A helical surface that mixes acidic side chains with small nonpolar patches poses a chemical problem: a binder must cover the nonpolar atoms without leaving carboxylates stripped of water and short of partners. Here that surface belonged to a MADF domain-containing protein from Obtectomera, and the binder was a nanobody. All structures and binding outcomes were computed predictions, not measurements.

Target sequence: MSTQWSNDRELVFLECYQAEPVLWQAQHEGHKNKNKTHDAWTRISAIMEIPVPDLKKKRDSLMSSYRTYRKKVKDSIHSGASTDEVYKPIWFAYETMDSFLGEGVACNKTINSEQSANN

Starting nanobody: EVQLVESGGGLVQPGGSLRLSCAASGRSIKFFQMAWYRQAPGKGRELVAGIRPSGRIKYADSVKGRFTISRDNAKNTLYLQMNSLRPEDTAVYYCVADQKVSFNGDYFPLSDFAYWGQGTLVTVSS

Folding the sequences together gives this model.
């Protein structure tokens, strides 16, 4: 394979990705600006030492998996007669991705007050 | 597998400056989250400053504007520049590191750090 990924390297990538809100916050002022998004990917590529195309492929794969798990969680909530049966994903990246992509992130999962990623 | 050795502590007057260094060996710290924790006599350990692989930084409110954390990946070294020191900054300062990056709870929570240096004493004497 052209890029060797491990769970730990994928988590480092997700941390770098989260630090670039322009890439994932639709309301970010630069989200539609090709120069700003290119610069963000270039910064991640420099940190990770992985080419941007490979990073984008990994982003797409992680997002696809996250959406699948999130749907299972949301579907399991519909059985509200018993809350102990809510689906809990065991996928290594779920909690990390949910912390900045999940519903309610602004209220419960924001970690600091100094970073540009505020919700 | 990672060893952390702090240096740069000492006795300084209020208003003075010190620069702490943390030399890492055994592994590259490039993909680690790292931080400085401190423990004053009779107190619990508290976060001073942390830095993530992305370059994102957090400071404790009590040190913002006075302290600067930085990392030199080529030298495998973490730094803390401490300016405008106050008596309440007196503590043992620990360099800490871990590969796991946490997004939950306290940013740079104590439980995330598997590797600890021996500590370096900073005394700010009035």
């Amino acid at each position: 394979m052209s890029t060797q990924w491990s769970n730990d390297r994928e988590l480092v990538f997700l941390e770098c990705y989260q630090a670039e809100p322009v890439l994932w916050q639709a309301q970010h002022e630069g989200h539609k600006n090709k120069n700003k998004t290119h610069d963000a990917w270039t910064r991640i590529s420099a940190i990770m030492e992985i080419p941007v195309p490979d990073l984008k492929k990994k982003r797409d794969s992680l997002m696809s998996s996250y959406r699948t798990y999130r749907k299972k969680v949301k579907d399991s909530i519909h059985s509200g007669a018993s809350t102990d049966e809510v689906y809990k994903p065991i996928w290594f990246a779920y909690e990390t991705m949910d912390s900045f992509l999940g519903e309610g992130v602004a209220c419960n999962k924001t970690i600091n007050s100094e970073q540009s990623a505020n919700n | 597998e990672v060893q952390l050795v702090e240096s740069g502590g000492g006795l300084v007057q209020p208003g003075g400056s010190l620069r702490l260094s943390c030399a890492a060996s055994g592994r590259s710290i490039k993909f680690f989250q790292m931080a400085w924790y401190r423990q004053a006599p009779g107190k619990g350990r508290e976060l001073v400053a942390g830095i993530r692989p992305s370059g994102r930084i957090k400071y404790a409110d009590s040190v913002k504007g006075r302290f600067t954390i930085s990392r030199d990946n080529a030298k495998n070294t973490l730094y803390l520049q401490m300016n405008s020191l106050r008596p309440e900054d007196t503590a043992v300062y620990y360099c800490v590191a871990d590969q796991k990056v946490s997004f939950n709870g306290d940013y740079f929570p104590l439980s995330d750090f598997a590797y600890w240096g021996q500590g370096t004493l900073v005394t700010v004497s009035s």

Residues were numbered sequentially along each chain, without an antibody numbering scheme.

## Trial 1: S54→R

S54→R, in CDR2, left the nanobody a much weaker predicted binder than the starting design. Serine had hydrogen-bonded to target E15, including through the backbone, and rested against target C16. With arginine, no reliable binding pose emerged. Its charge suited a glutamate in principle, but its length probably prevented serine's close fit.

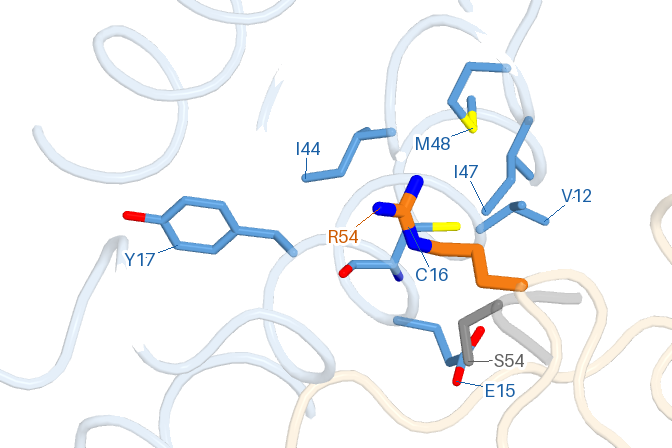
S54→R overlaid on the earlier pose near target E15, C16 and I47, with the old side chain gray, the new one orange and target residues blue. In every panel, a dashed line is a polar contact in that particular model; the discussion ignores those that don't recur across predictions.

## Trial 2: S54→E

Once S54→E was in the starting sequence, predicted affinity was far lower. The nanobody could not be placed with confidence. Glutamate presumably failed to replace serine's hydrogen bonding, while bringing extra bulk and a like charge to target E15.

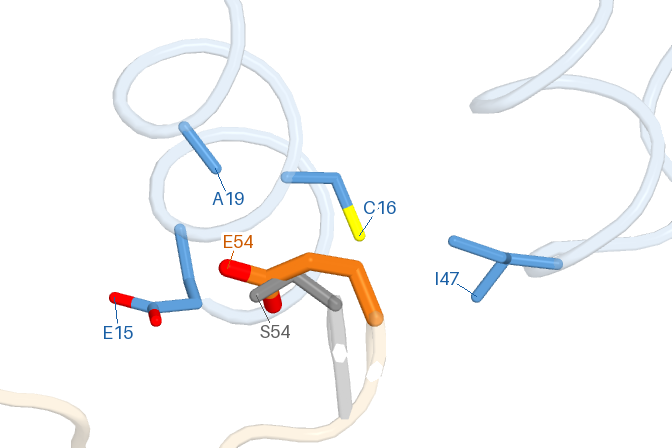
S54→E beside target E15, C16, A19 and I47.

## Trial 3: R52→H

The effect of R52→H, also in CDR2, was to lower predicted affinity sharply. Arginine had lain against target E15, whereas the histidine variant had no dependable pose. Shorter and mostly neutral, histidine may have lost both reach and attraction to the carboxylate.

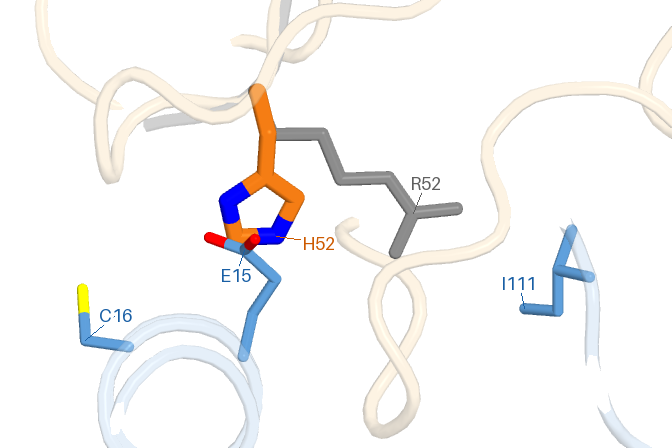
R52→H overlaid on the earlier pose, with target E15, C16 and I111.

## Trial 4: F103→G

F103→G, in CDR3, made the nanobody a stronger predicted binder. Phenylalanine had packed against target E15, Q18 and T96; glycine only grazed target T96 and S99, and the pose shifted. Removing the ring may have let the loop settle more comfortably, since a side chain can make contacts and still obstruct a better fit. This variant became the best design so far.

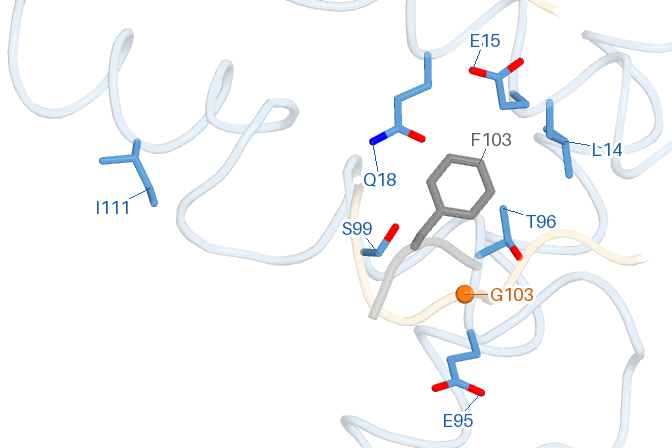
F103→G among target E15, Q18, T96 and S99.

## Trial 5: F113→D

With F113→D added to the G103 design, predicted affinity was higher. Neither residue at this CDR3 position touched the target consistently, so direct contacts did not explain the gain. An indirect effect on loop shape was one possibility. G103 and D113 were both carried forward in the best design so far.

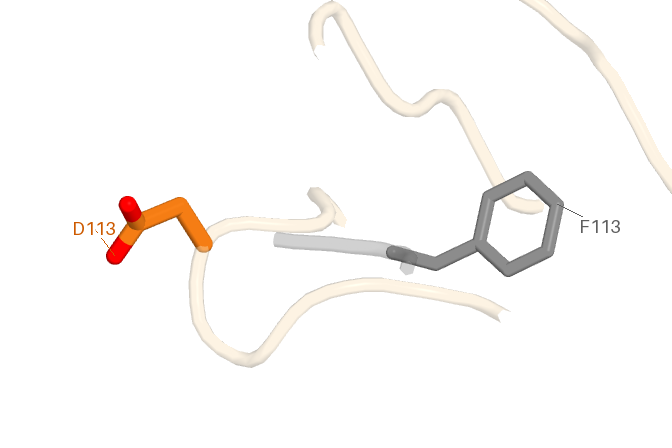
F113→D with the old binder overlaid on the new pose and no target residue near enough to draw.

## Trial 6: G103→E

The mutation G103→E greatly lowered predicted affinity. In the best design so far, glycine formed a backbone hydrogen bond to target S99; with glutamate, the binding arrangement became uncertain. A side chain here probably hindered the close approach that this bond required.

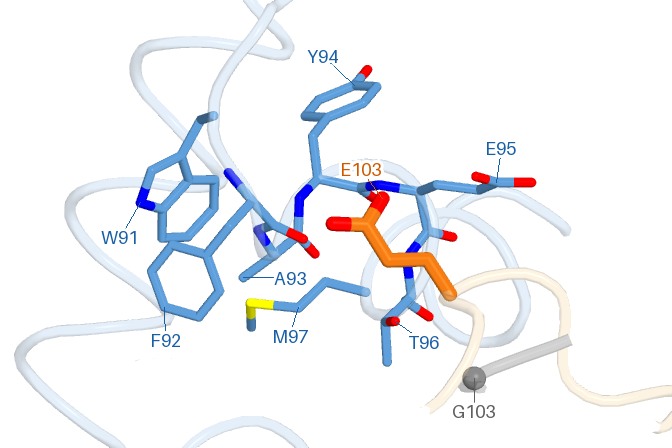
G103→E overlaid on the earlier pose, near the target stretch from W91 to M97.

## Trial 7: G103→S

G103→S left a far weaker predicted binder. Serine rested against target T96 in place of glycine's backbone bond to target S99. Elsewhere, binder K30 gained packing against target E49, while binder Q99 lost its packing against target D8. Even a small side chain apparently changed how the nanobody sat, and glycine was kept.

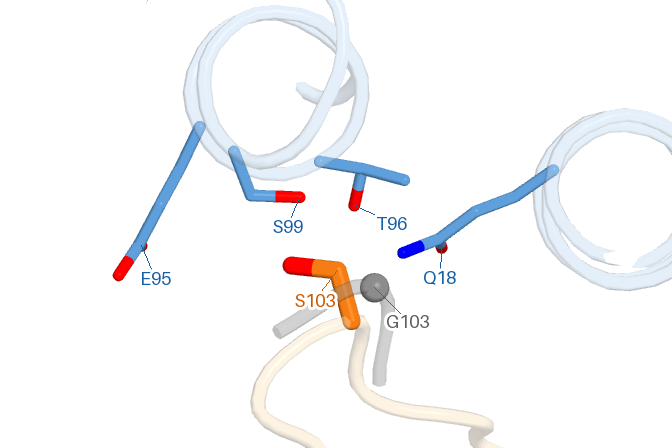
G103→S beside target Q18, E95, T96 and S99.

## Trial 8: S54→G

Once S54→G was introduced, computed affinity fell far below that of the best design so far. Serine's contacts with target E15 and C16 gave way to an unreliable pose. Glycine could hardly have crowded the site, so bulk alone did not account for the results at this position. Together with arginine and glutamate, it suggested a need for both small size and a hydroxyl group.

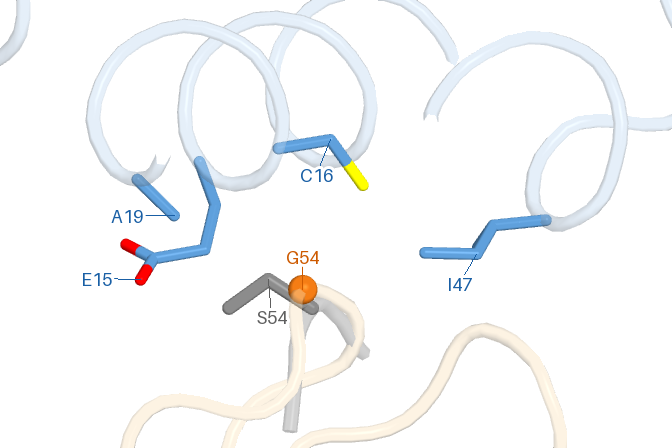
S54→G near target E15, C16, A19 and I47.

## Trial 9: P53→M

What P53→M did was cut predicted affinity steeply. Proline had made a nonpolar contact with target V12, and the methionine variant found no convincing placement. Methionine kept the hydrophobic character but lacked the ring that restrains the backbone. Proline may therefore have also held its CDR2 neighbours, R52 and S54, in position against target E15.

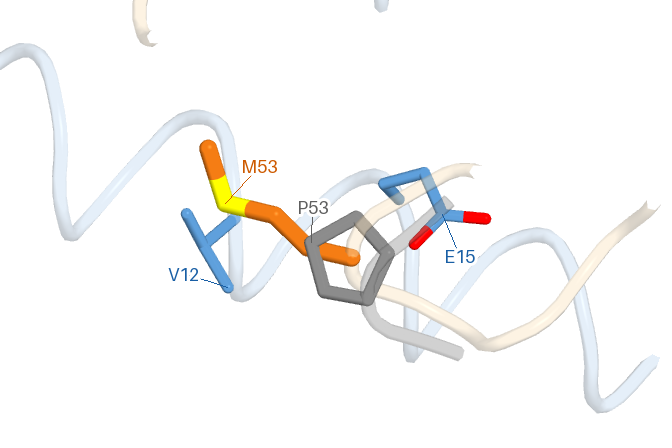
P53→M overlaid on the earlier pose, with target V12 and E15.

## Trial 10: G103→Q

G103→Q produced a much weaker binder in the prediction. Where glycine had bonded to target S99, glutamine gave no trustworthy pose. Because this neutral amide fared like glutamate, the presence of a side chain seemed a likelier cause than negative charge.

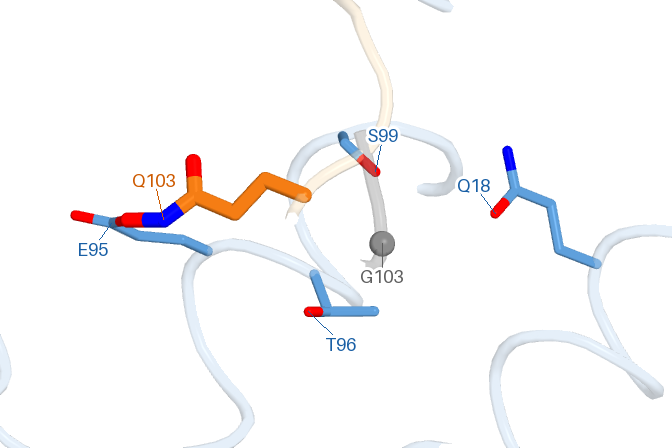
G103→Q beside target Q18, E95, T96 and S99.

## Trial 11: V101→W

With V101→W in CDR3, expected affinity was much lower. Valine had nestled against target V12 and E15, but the tryptophan variant could not be positioned reliably. The large indole probably did not fit where a compact, branched side chain had met the helix.

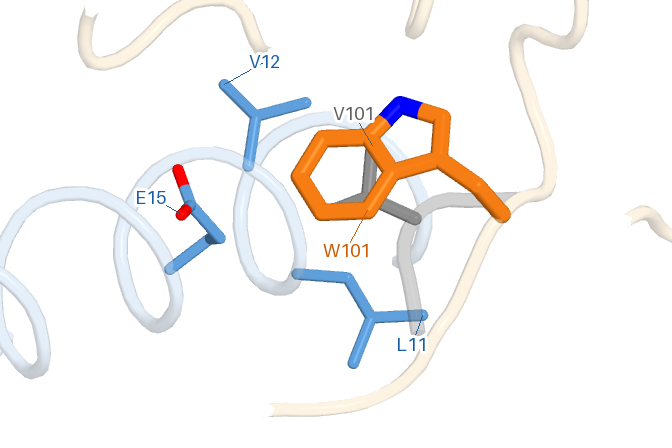
V101→W near target L11, V12 and E15.

## Trial 12: R52→D

The effect of R52→D was a large drop in predicted affinity. Arginine's packing against target E15 was replaced by a poorly defined complex. Aspartate shortened the side chain and reversed its charge beside a carboxylate. As with histidine, lost reach or lost positive charge could have been responsible, here perhaps compounded by repulsion.

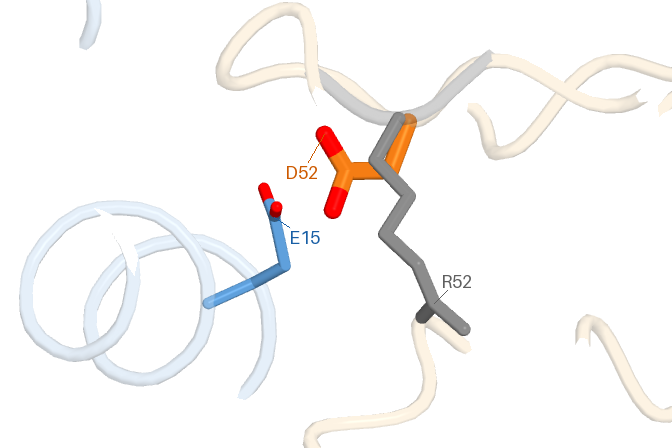
R52→D overlaid on the earlier pose beside target E15.

## Trial 13: R52→K

R52→K left the nanobody about as good a predicted binder as before. Lysine lay against target E15 as arginine had, and binder N104 gained a backbone hydrogen bond to target Q18 without a clear net benefit. Set beside histidine and aspartate, this suggested that a long, positive side chain mattered more than the guanidinium group itself. The best design so far retained R52.

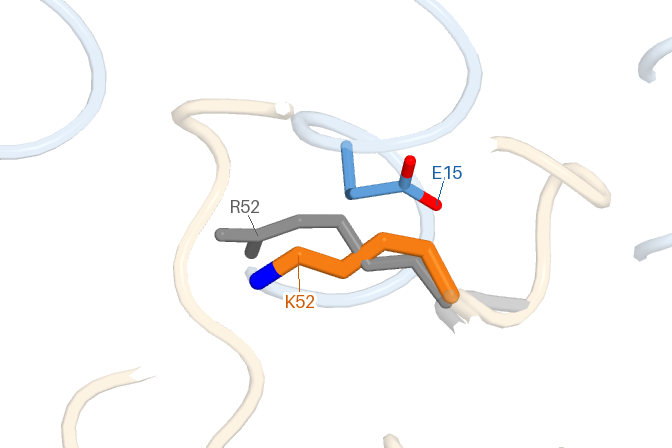
R52→K beside target E15.

## Trial 14: K100→P

Once K100→P was in the sequence, modelled affinity was far lower. Lysine had only brushed target D8, yet the proline variant had no credible pose. So slight a contact explained little. More plausibly, proline's restricted backbone and missing amide hydrogen distorted CDR3 between binder Q99 and V101, both of which touched the target.

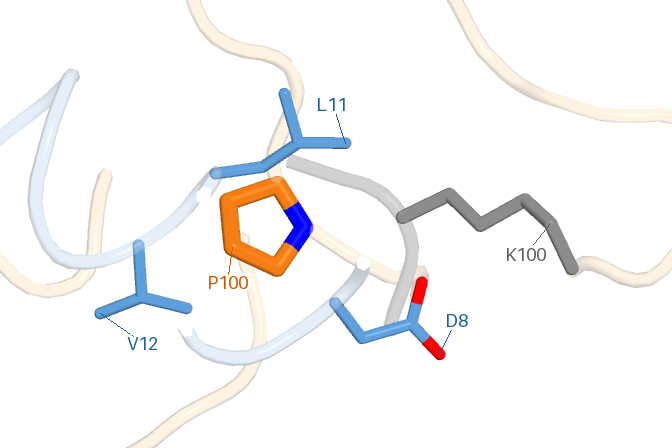
K100→P overlaid on the earlier pose, with target D8, L11 and V12.

## Trial 15: G103→D

G103→D reduced predicted affinity by a wide margin. Aspartate hydrogen-bonded to target T96 and packed against it, replacing glycine's backbone bond to target S99. As with serine, binder Q99 lost its packing against target D8. The new local contacts apparently could not offset a poorer seating of the loop.

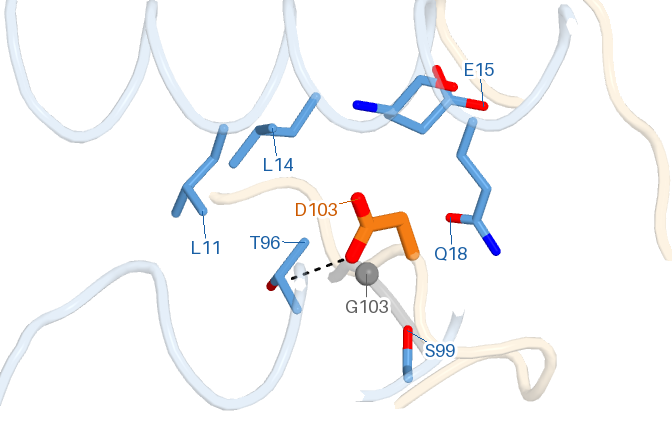
G103→D among target E15, Q18, T96 and S99.

## The best design and its interface

The best design overall carried F103→G and F113→D. It was predicted to bind far better than the start, with moderate confidence in its modelled interface.

Final sequence: EVQLVESGGGLVQPGGSLRLSCAASGRSIKFFQMAWYRQAPGKGRELVAGIRPSGRIKYADSVKGRFTISRDNAKNTLYLQMNSLRPEDTAVYYCVADQKVSGNGDYFPLSDDAYWGQGTLVTVSS

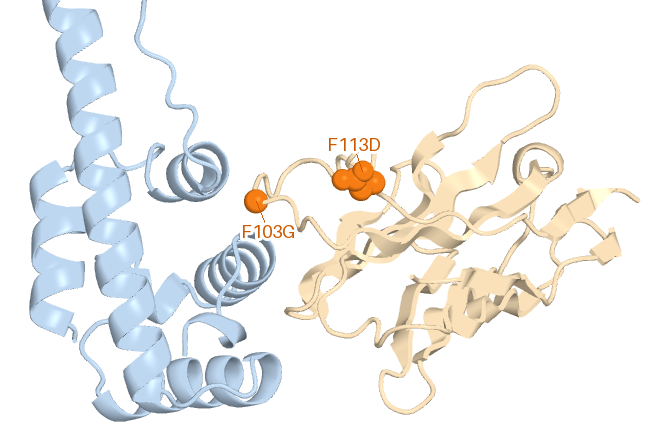
The whole final complex, with the target pale blue, the binder pale orange and the mutations F103→G and F113→D as orange spheres.

The predictions favored a binder organized around target E15. In CDR2, that meant a long, positive arginine or lysine at 52, proline at 53 against target V12, and a small, hydrogen-bonding serine at 54. In CDR3, they favored compact valine at 101 and glycine at 103, with its backbone bond to target S99. Aspartate was preferred to phenylalanine at 113 despite making no lasting contact.

Other binder positions contributed contacts but were never varied. R56 formed a salt bridge with target E15 and a hydrogen bond to target Q18, K30 paired with target E49, F31 covered target R9, V12 and M48, and Q99 hydrogen-bonded to target D8.

The predictions argued against histidine or aspartate at binder position 52, methionine at 53, loss of the serine at 54, proline at 100, a bulky ring at 101, and every side chain tried at 103.